The target was a GIY-YIG nuclease family protein from Chloroflexota, or possibly one domain of it.

Target sequence: MSAYCYIVECIDGSFYTGWTTDPQRRLKQHNAGSGARYTRARCPVQLVYVEVQPNRSMAMKREKTIKKLSHAQKQALADEKKISDGGDVSESIS

Starting binder, an 83-residue minibinder: QRVLETKNYTLRLVEVNGRWLVAVESDKRIAEASASKETAEEIFNEFVANDHLRDYTAEEMEGPLEAIALDEGLPFTVIPKPQ

The predicted pose of the binder on its target:
């Protein structure tokens, strides 16, 4: 079963990193005010980065790595994702 | 209850009034998700099986617990401890 690591950009410009088995559902949860504690105070949020992981264990490990990145480093991941995926994340957010 | 003690946090599986909790406890706070017995046992067992989580700080470990709670639609609460 696949899992996903993702980054959302919050209304204040900060990034929140998470993992989930369903990024589309998780984005709806965040924007409905039913998401994580951090994002509930900072919605609406925009999904700016998604990557697949083979399972939940690996997603947890990758989430920890991404969470430790600086704001600039997370922005670089989001920029690389848009270039690599041809704007796939942008279409999901619009 | 079942307990996994790590350097930075204690992971607990406890029953309270027929409800089951998976909790990440530190000296500063307790983060907990509430579930059926079967679901709480599965979450606890998954965390125990993932050796890399043992090196997490308490704050870092709250992330995986919160993420599972959101995926499963489980109540999730963080309770600060008195200083």

Nothing was measured at the bench: every structure and outcome here is a computed prediction.

## Mutant 1: positions 52 and 66

The binder received two edits, H to F at position 52 and E to N at position 66. H52, in helix 2, had hydrogen-bonded to the target's S57 and rested against M60 and K61. E66, in helix 3, had touched the target's A36 and hydrogen-bonded to the backbone of R37.

Compared with the starting design, the mutant showed a predicted gain in affinity and became the running best. F52 kept the packing without the hydrogen bonds, while N66 only grazed the target's G35. Elsewhere, binder L70 gained contact with target Q29, and binder Y56 lost its hydrogen bond to the backbone of target M60. A phenyl ring may suit the greasy parts of methionine and lysine, but neither edit could be credited alone.

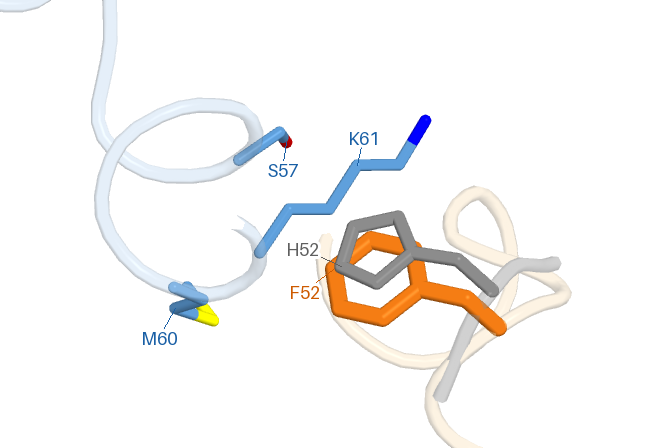
H to F at position 52, with the old side chain in gray, the new one in orange and the target's S57, M60 and K61 in blue. The close-ups each come from a single predicted structure, whose polar contacts are dashed; a bond that most other predictions lack is treated as absent in the text.

## Mutant 2: positions 64 and 68

Both edits fell in helix 3: P to L at position 64 and I to W at position 68. P64 had leaned on the target's M60, and I68 on W19 and R56.

Predicted binding fell far below the running best. The model could not place the mutant with confidence. Tryptophan may have been too bulky for the space isoleucine filled, though either edit could have been responsible.

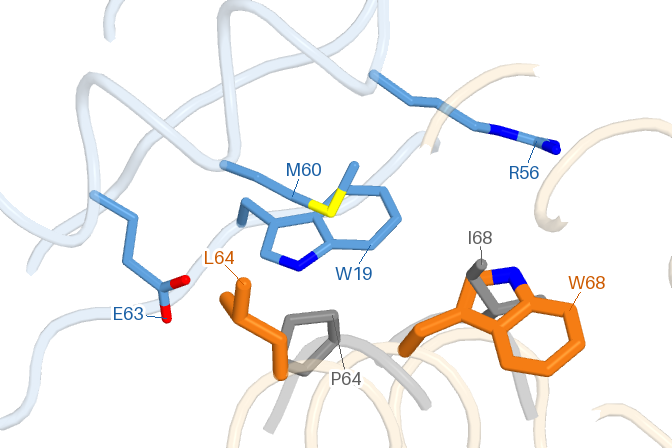
P to L at position 64 and I to W at position 68, near the target's W19, R56, M60 and E63.

## Mutant 3: positions 53 and 56

This mutant combined L to K at position 53 with Y to W at position 56. L53, in helix 2, had packed against the target's M60, and Y56, in the following loop, against K64.

In this model, the pair appeared to leave the binder much worse at binding the target. No reliable pose emerged. Putting a charge against methionine was a plausible cost, as was enlarging the ring, and the two could not be separated.

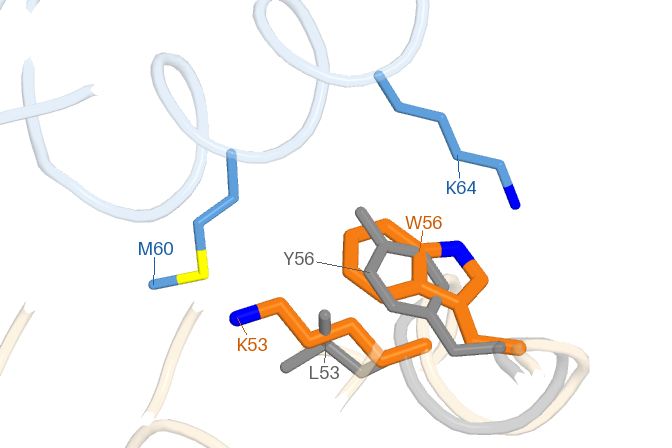
L to K at position 53 and Y to W at position 56, overlaid on the earlier pose beside the target's M60 and K64.

## Mutant 4: position 71

The edit was D to V at position 71, in helix 3. D71 had nestled against the target's T20 and T21, hydrogen-bonding to both, and formed salt bridges with R25 and R26. Its backbone had also hydrogen-bonded to R25.

Relative to the running best, valine made the binder a far poorer predicted binder, with no dependable pose. A hydrocarbon side chain can neither accept hydrogen bonds nor balance arginine's charge, which probably explained the loss.

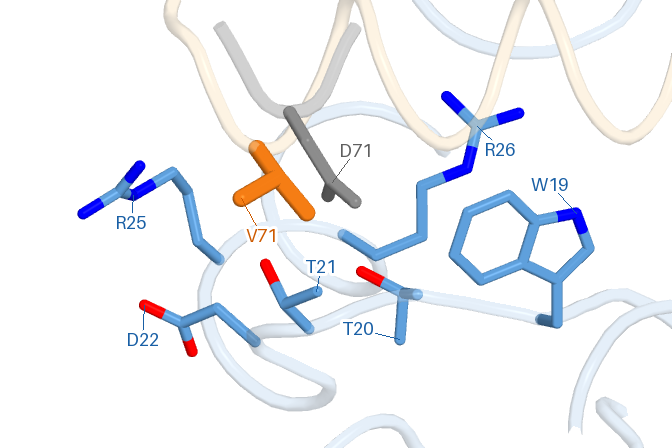
D to V at position 71, among the target's W19, T20, T21, D22, R25 and R26.

## Mutant 5: position 71

Next came D to T at position 71, replacing the same aspartate that had engaged the target's T20, T21, R25 and R26.

Compared with the running best, the mutant showed a large loss of predicted affinity. Its placement was again uncertain. Threonine offers a hydroxyl but no charge, so polarity alone seemed insufficient here.

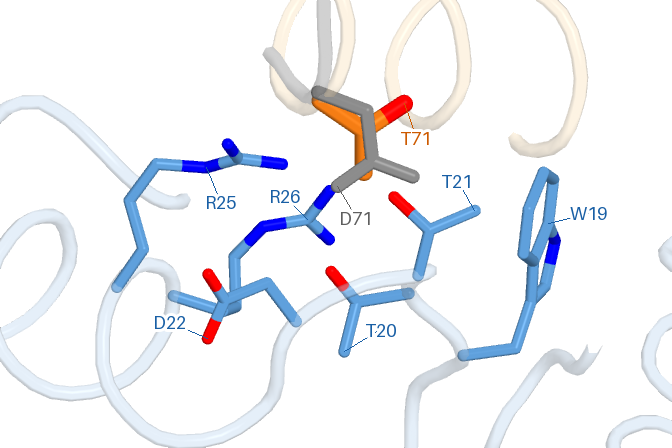
D to T at position 71, overlaid on the earlier pose with the target's W19 to D22, R25 and R26.

## Mutant 6: position 68

The edit was I to L at position 68, where the binder's isoleucine had sat against the target's W19 and R56.

Modelled binding was sharply down against the running best. L68 still touched both residues, although binder P64 lost contact with target M60. The contacts did little to explain so large a drop. Leucine differs from isoleucine only in its branching, so exact shape may have mattered.

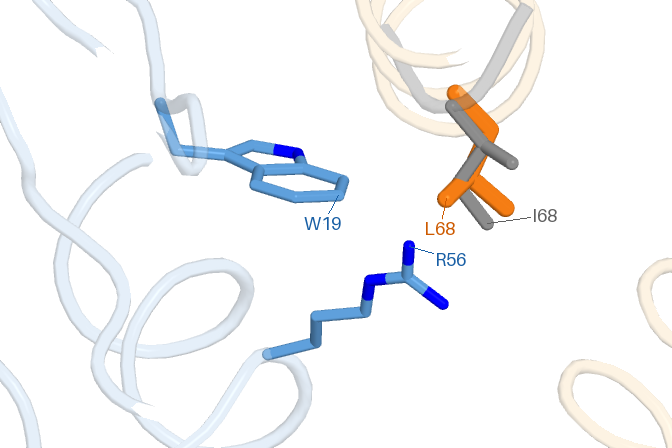
I to L at position 68, beside the target's W19 and R56.

## Mutant 7: position 46

In helix 1, the edit was E to Y at position 46. E46 had lain against the target's R56 and formed a salt bridge with it.

Tyrosine appeared to leave the binder far worse at binding in this model, and no convincing complex was found. The likely cost was losing the charge paired with that arginine, perhaps compounded by the ring's bulk.

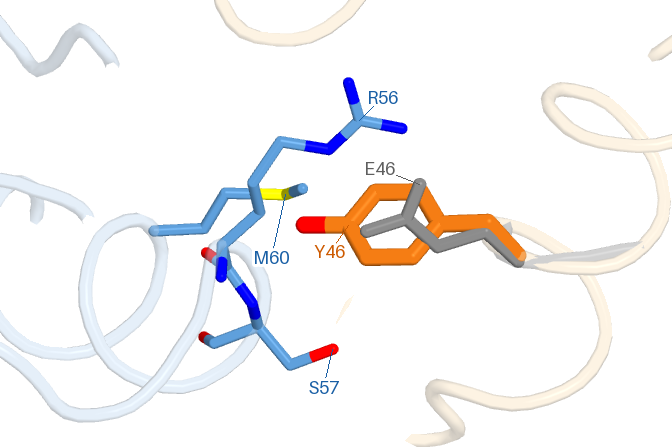
E to Y at position 46, overlaid on the earlier pose near the target's R56, S57 and M60.

## Mutant 8: positions 52 and 71

The edits were F to W at position 52 and D to L at position 71. F52 had rested on the target's M60 and K61, while D71 had bonded to T20, T21, R25 and R26.

The pair made the binder a much poorer predicted binder than the running best. It could not be placed reliably. Removing the aspartate had been enough to do this before, so the result said little about tryptophan at position 52.

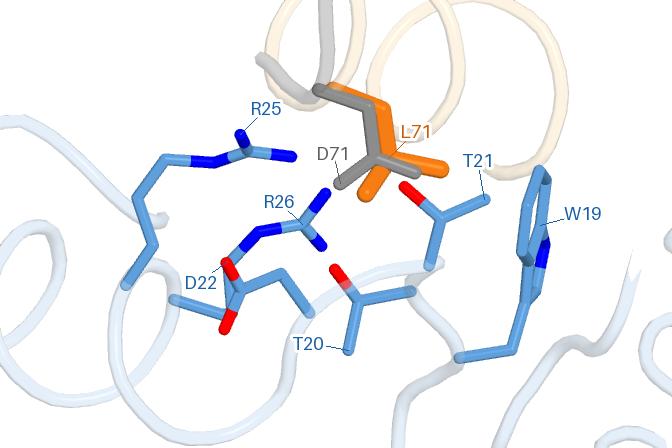
D to L at position 71, overlaid on the earlier pose with the target's W19 to D22, R25 and R26.

## Mutant 9: position 66

The edit was N to S at position 66, where the asparagine had only brushed the target's G35.

The mutant showed essentially no change in predicted affinity, and the running best kept N66. S66 made no lasting contact with the target, suggesting that this position contributed little with either residue.

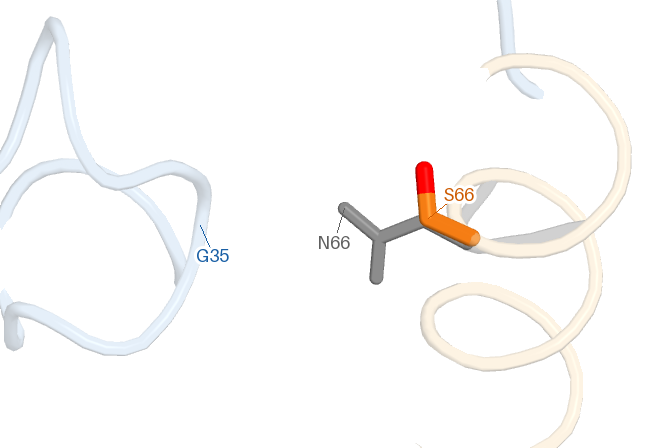
N to S at position 66, near the target's G35.

## Mutant 10: position 64

The edit was P to N at position 64. The binder's proline had packed against the target's M60.

Predicted binding went up, and this mutant became the running best. N64 kept the M60 contact and added a hydrogen bond to the target's W19. Binder E46 also gained a hydrogen bond to target S57, and binder Y56 recovered its bond to the M60 backbone, while binder F52 slipped off M60. Unlike proline, asparagine has an amide oxygen that can accept a bond from tryptophan's ring NH, a likely source of the gain.

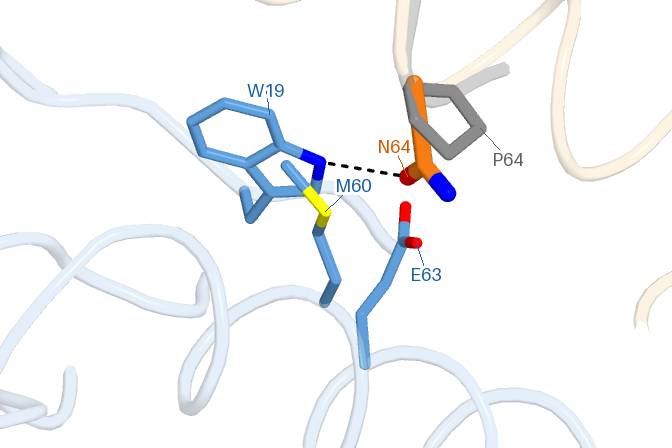
P to N at position 64, beside the target's W19, M60 and E63.

## Mutant 11: position 56

The edit was Y to F at position 56. Y56 had hydrogen-bonded to the backbone of the target's M60 and lain against K64.

In this model, phenylalanine appeared to leave the binder no better or worse at binding, so Y56 stayed. F56 packed against the target's M60 and K64, and binder I68 also reached M60. Either the hydroxyl mattered little or the added packing made up for it.

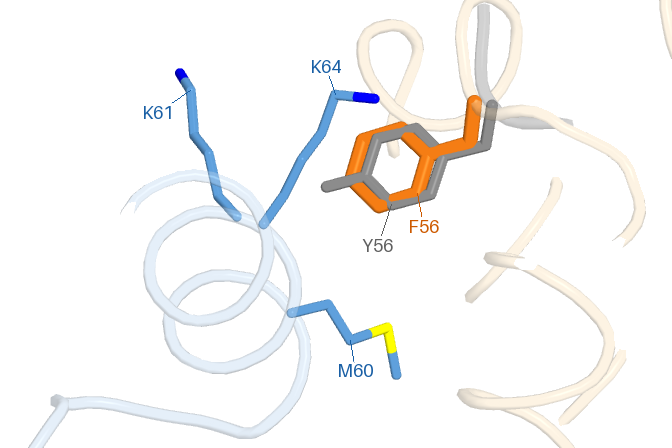
Y to F at position 56, with the target's M60, K61 and K64.

## Mutant 12: position 71

The edit was D to S at position 71, whose aspartate had still linked the target's T20 and T21 with R25 and R26.

Relative to the running best, serine made the binder a far poorer predicted binder, without a trustworthy pose. Serine is small and polar, so crowding was an unlikely cause. The missing carboxylate was the explanation that fitted valine, threonine, leucine and serine alike.

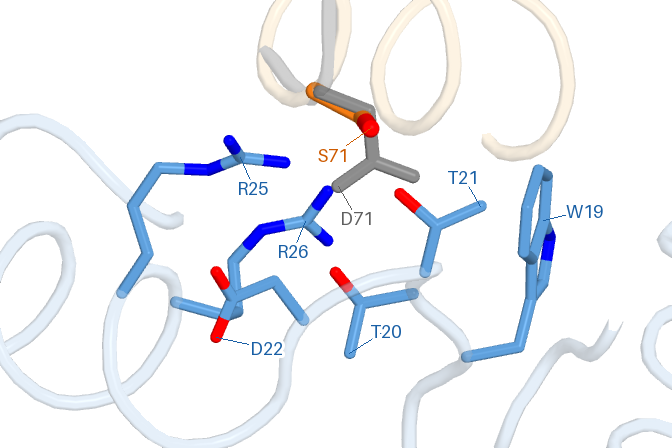
D to S at position 71, overlaid on the earlier pose with the target's W19 to D22, R25 and R26.

## Mutant 13: positions 43 and 72

This mutant paired I to M at position 43 with E to D at position 72. I43, in helix 1, had just skimmed the target's R56, and E72, in helix 3, had formed a salt bridge with it.

Predicted affinity was about the same as for the running best, and neither edit was kept. M43 had no consistent target contact, while D72 preserved the salt bridge. A shorter acid apparently still served.

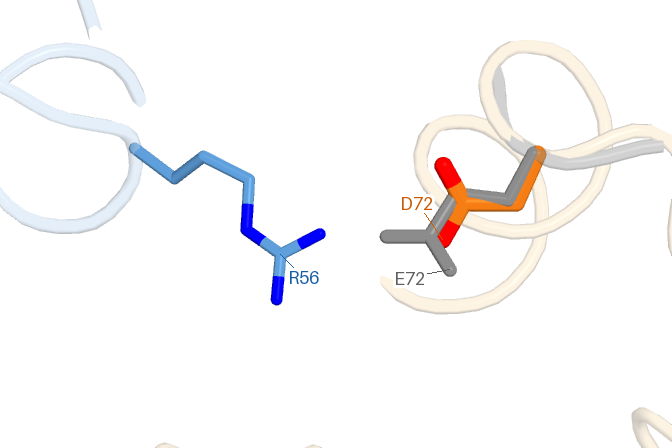
E to D at position 72, beside the target's R56.

## Mutant 14: positions 56 and 67

The edits were Y to A at position 56 and A to V at position 67. Y56 had contacted the target's M60 backbone and K64. A67, in helix 3, had sat against the target's W19, with a backbone hydrogen bond to R26.

Computed binding dropped steeply against the running best. A56 hardly reached K64, and V67 kept the W19 contact but lost the bond to R26. Among other shifts, binder L53 left target M60, and binder R29 came close to the like-charged target R37. The missing ring, crowding by valine, or both may have unsettled the fit.

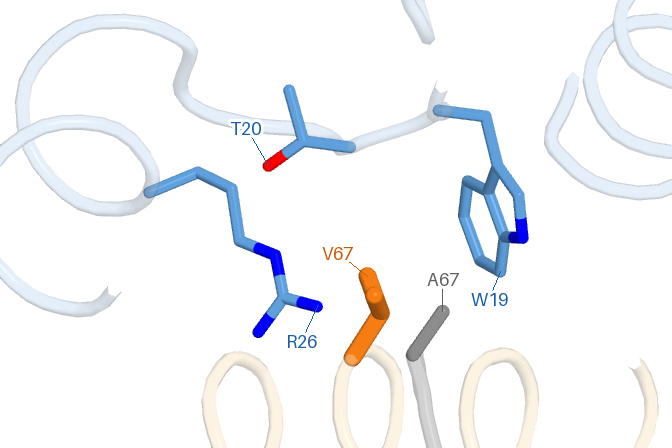
A to V at position 67, with the target's W19, T20 and R26.

## Mutant 15: position 56

The edit was Y to V at position 56, replacing the tyrosine that had bonded to the target's M60 backbone and packed against K64.

In this model, valine appeared to leave the binder worse at binding. V56 still touched K64, but the hydrogen bond was gone. Other changes included binder L53 losing target M60 and binder E60 losing its salt bridge to K64. Since phenylalanine had been tolerated, the ring probably mattered more than the hydroxyl, perhaps by supporting neighboring contacts.

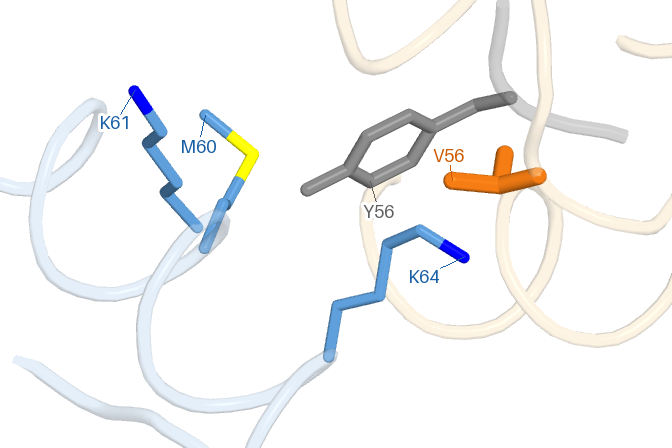
Y to V at position 56, with the target's M60, K61 and K64.

## Mutant 16: positions 60 and 70

Helix 3 received E to Q at position 60 and L to E at position 70. E60 had packed and formed a salt bridge with the target's K64. L70 had lain against the target's R26, Q29 and G35, its backbone hydrogen-bonded to Q29.

Together, the edits made the binder a much poorer predicted binder than the running best. Q60 scarcely met K64. E70 formed a salt bridge with target R26, but leucine's contacts disappeared, and binder A67 and D71 lost their bonds to that arginine. The new acid may have competed with D71, although neutralizing E60 could also have contributed.

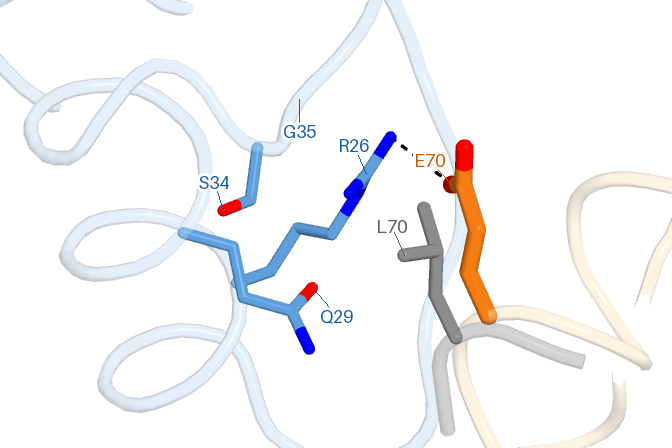
L to E at position 70, near the target's R26, Q29, S34 and G35.

## Mutant 17: positions 46 and 60

The edits were E to R at position 46 and E to Q at position 60. E46 had paired with the target's R56 and hydrogen-bonded to S57, and E60 had paired with K64.

Compared with the running best, the mutant showed a large predicted loss of affinity, and its pose was unresolved. Both acids were gone, and an arginine at position 46 would probably repel the target's R56. Their separate effects remained unknown.

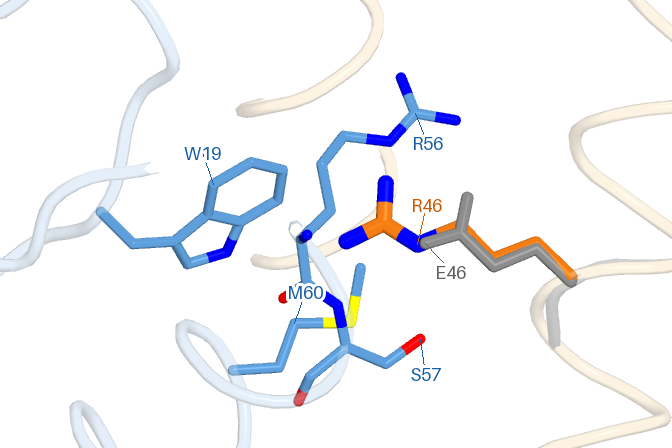
E to R at position 46, overlaid on the earlier pose with the target's W19, R56, S57 and M60.

## The overall best

Mutant 10 was the overall best, carrying H to F at position 52, E to N at position 66 and P to N at position 64. It was predicted to bind far better than the starting design, with a confidently modelled interface.

Final sequence: QRVLETKNYTLRLVEVNGRWLVAVESDKRIAEASASKETAEEIFNEFVANDFLRDYTAEEMEGNLNAIALDEGLPFTVIPKPQ

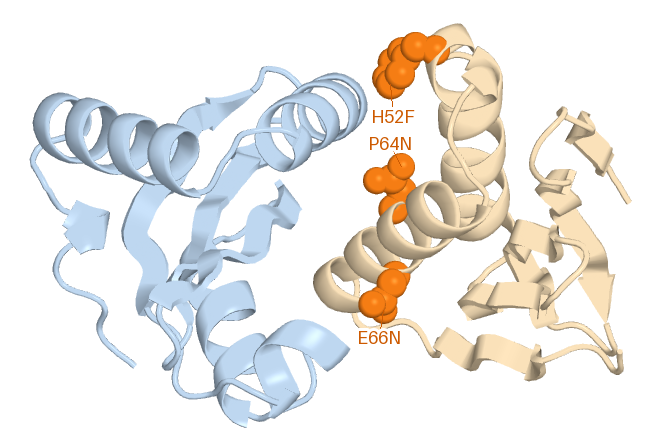
The final complex, with the target in pale blue, the binder in pale orange and the side chains that differ from the start as orange spheres.

## What this target wants

The predictions favored acids facing the target's basic residues. The clearest case was binder D71, set among the target's T20, T21, R25 and R26, where every replacement tried was very costly. Binder E46 faced target R56, as did position 72, where either acid seemed acceptable. Binder E60 paired with target K64, though it was never changed alone.

Around the target's W19 and M60, the predictions favored closely fitting side chains: isoleucine at binder position 68, asparagine at 64 for its hydrogen bond, and tyrosine or phenylalanine at 56. Binder F47, F52, L53, A67 and L70 supplied further packing, with less evidence for each individually, while positions 43 and 66 seemed peripheral.

The changes to avoid, by these predictions, were removing the acid at 71 or 46, shrinking the ring at 56, and swapping even leucine for isoleucine at 68. Mutants that put a charge in place of L53 or L70 also fared poorly, though always alongside a second edit.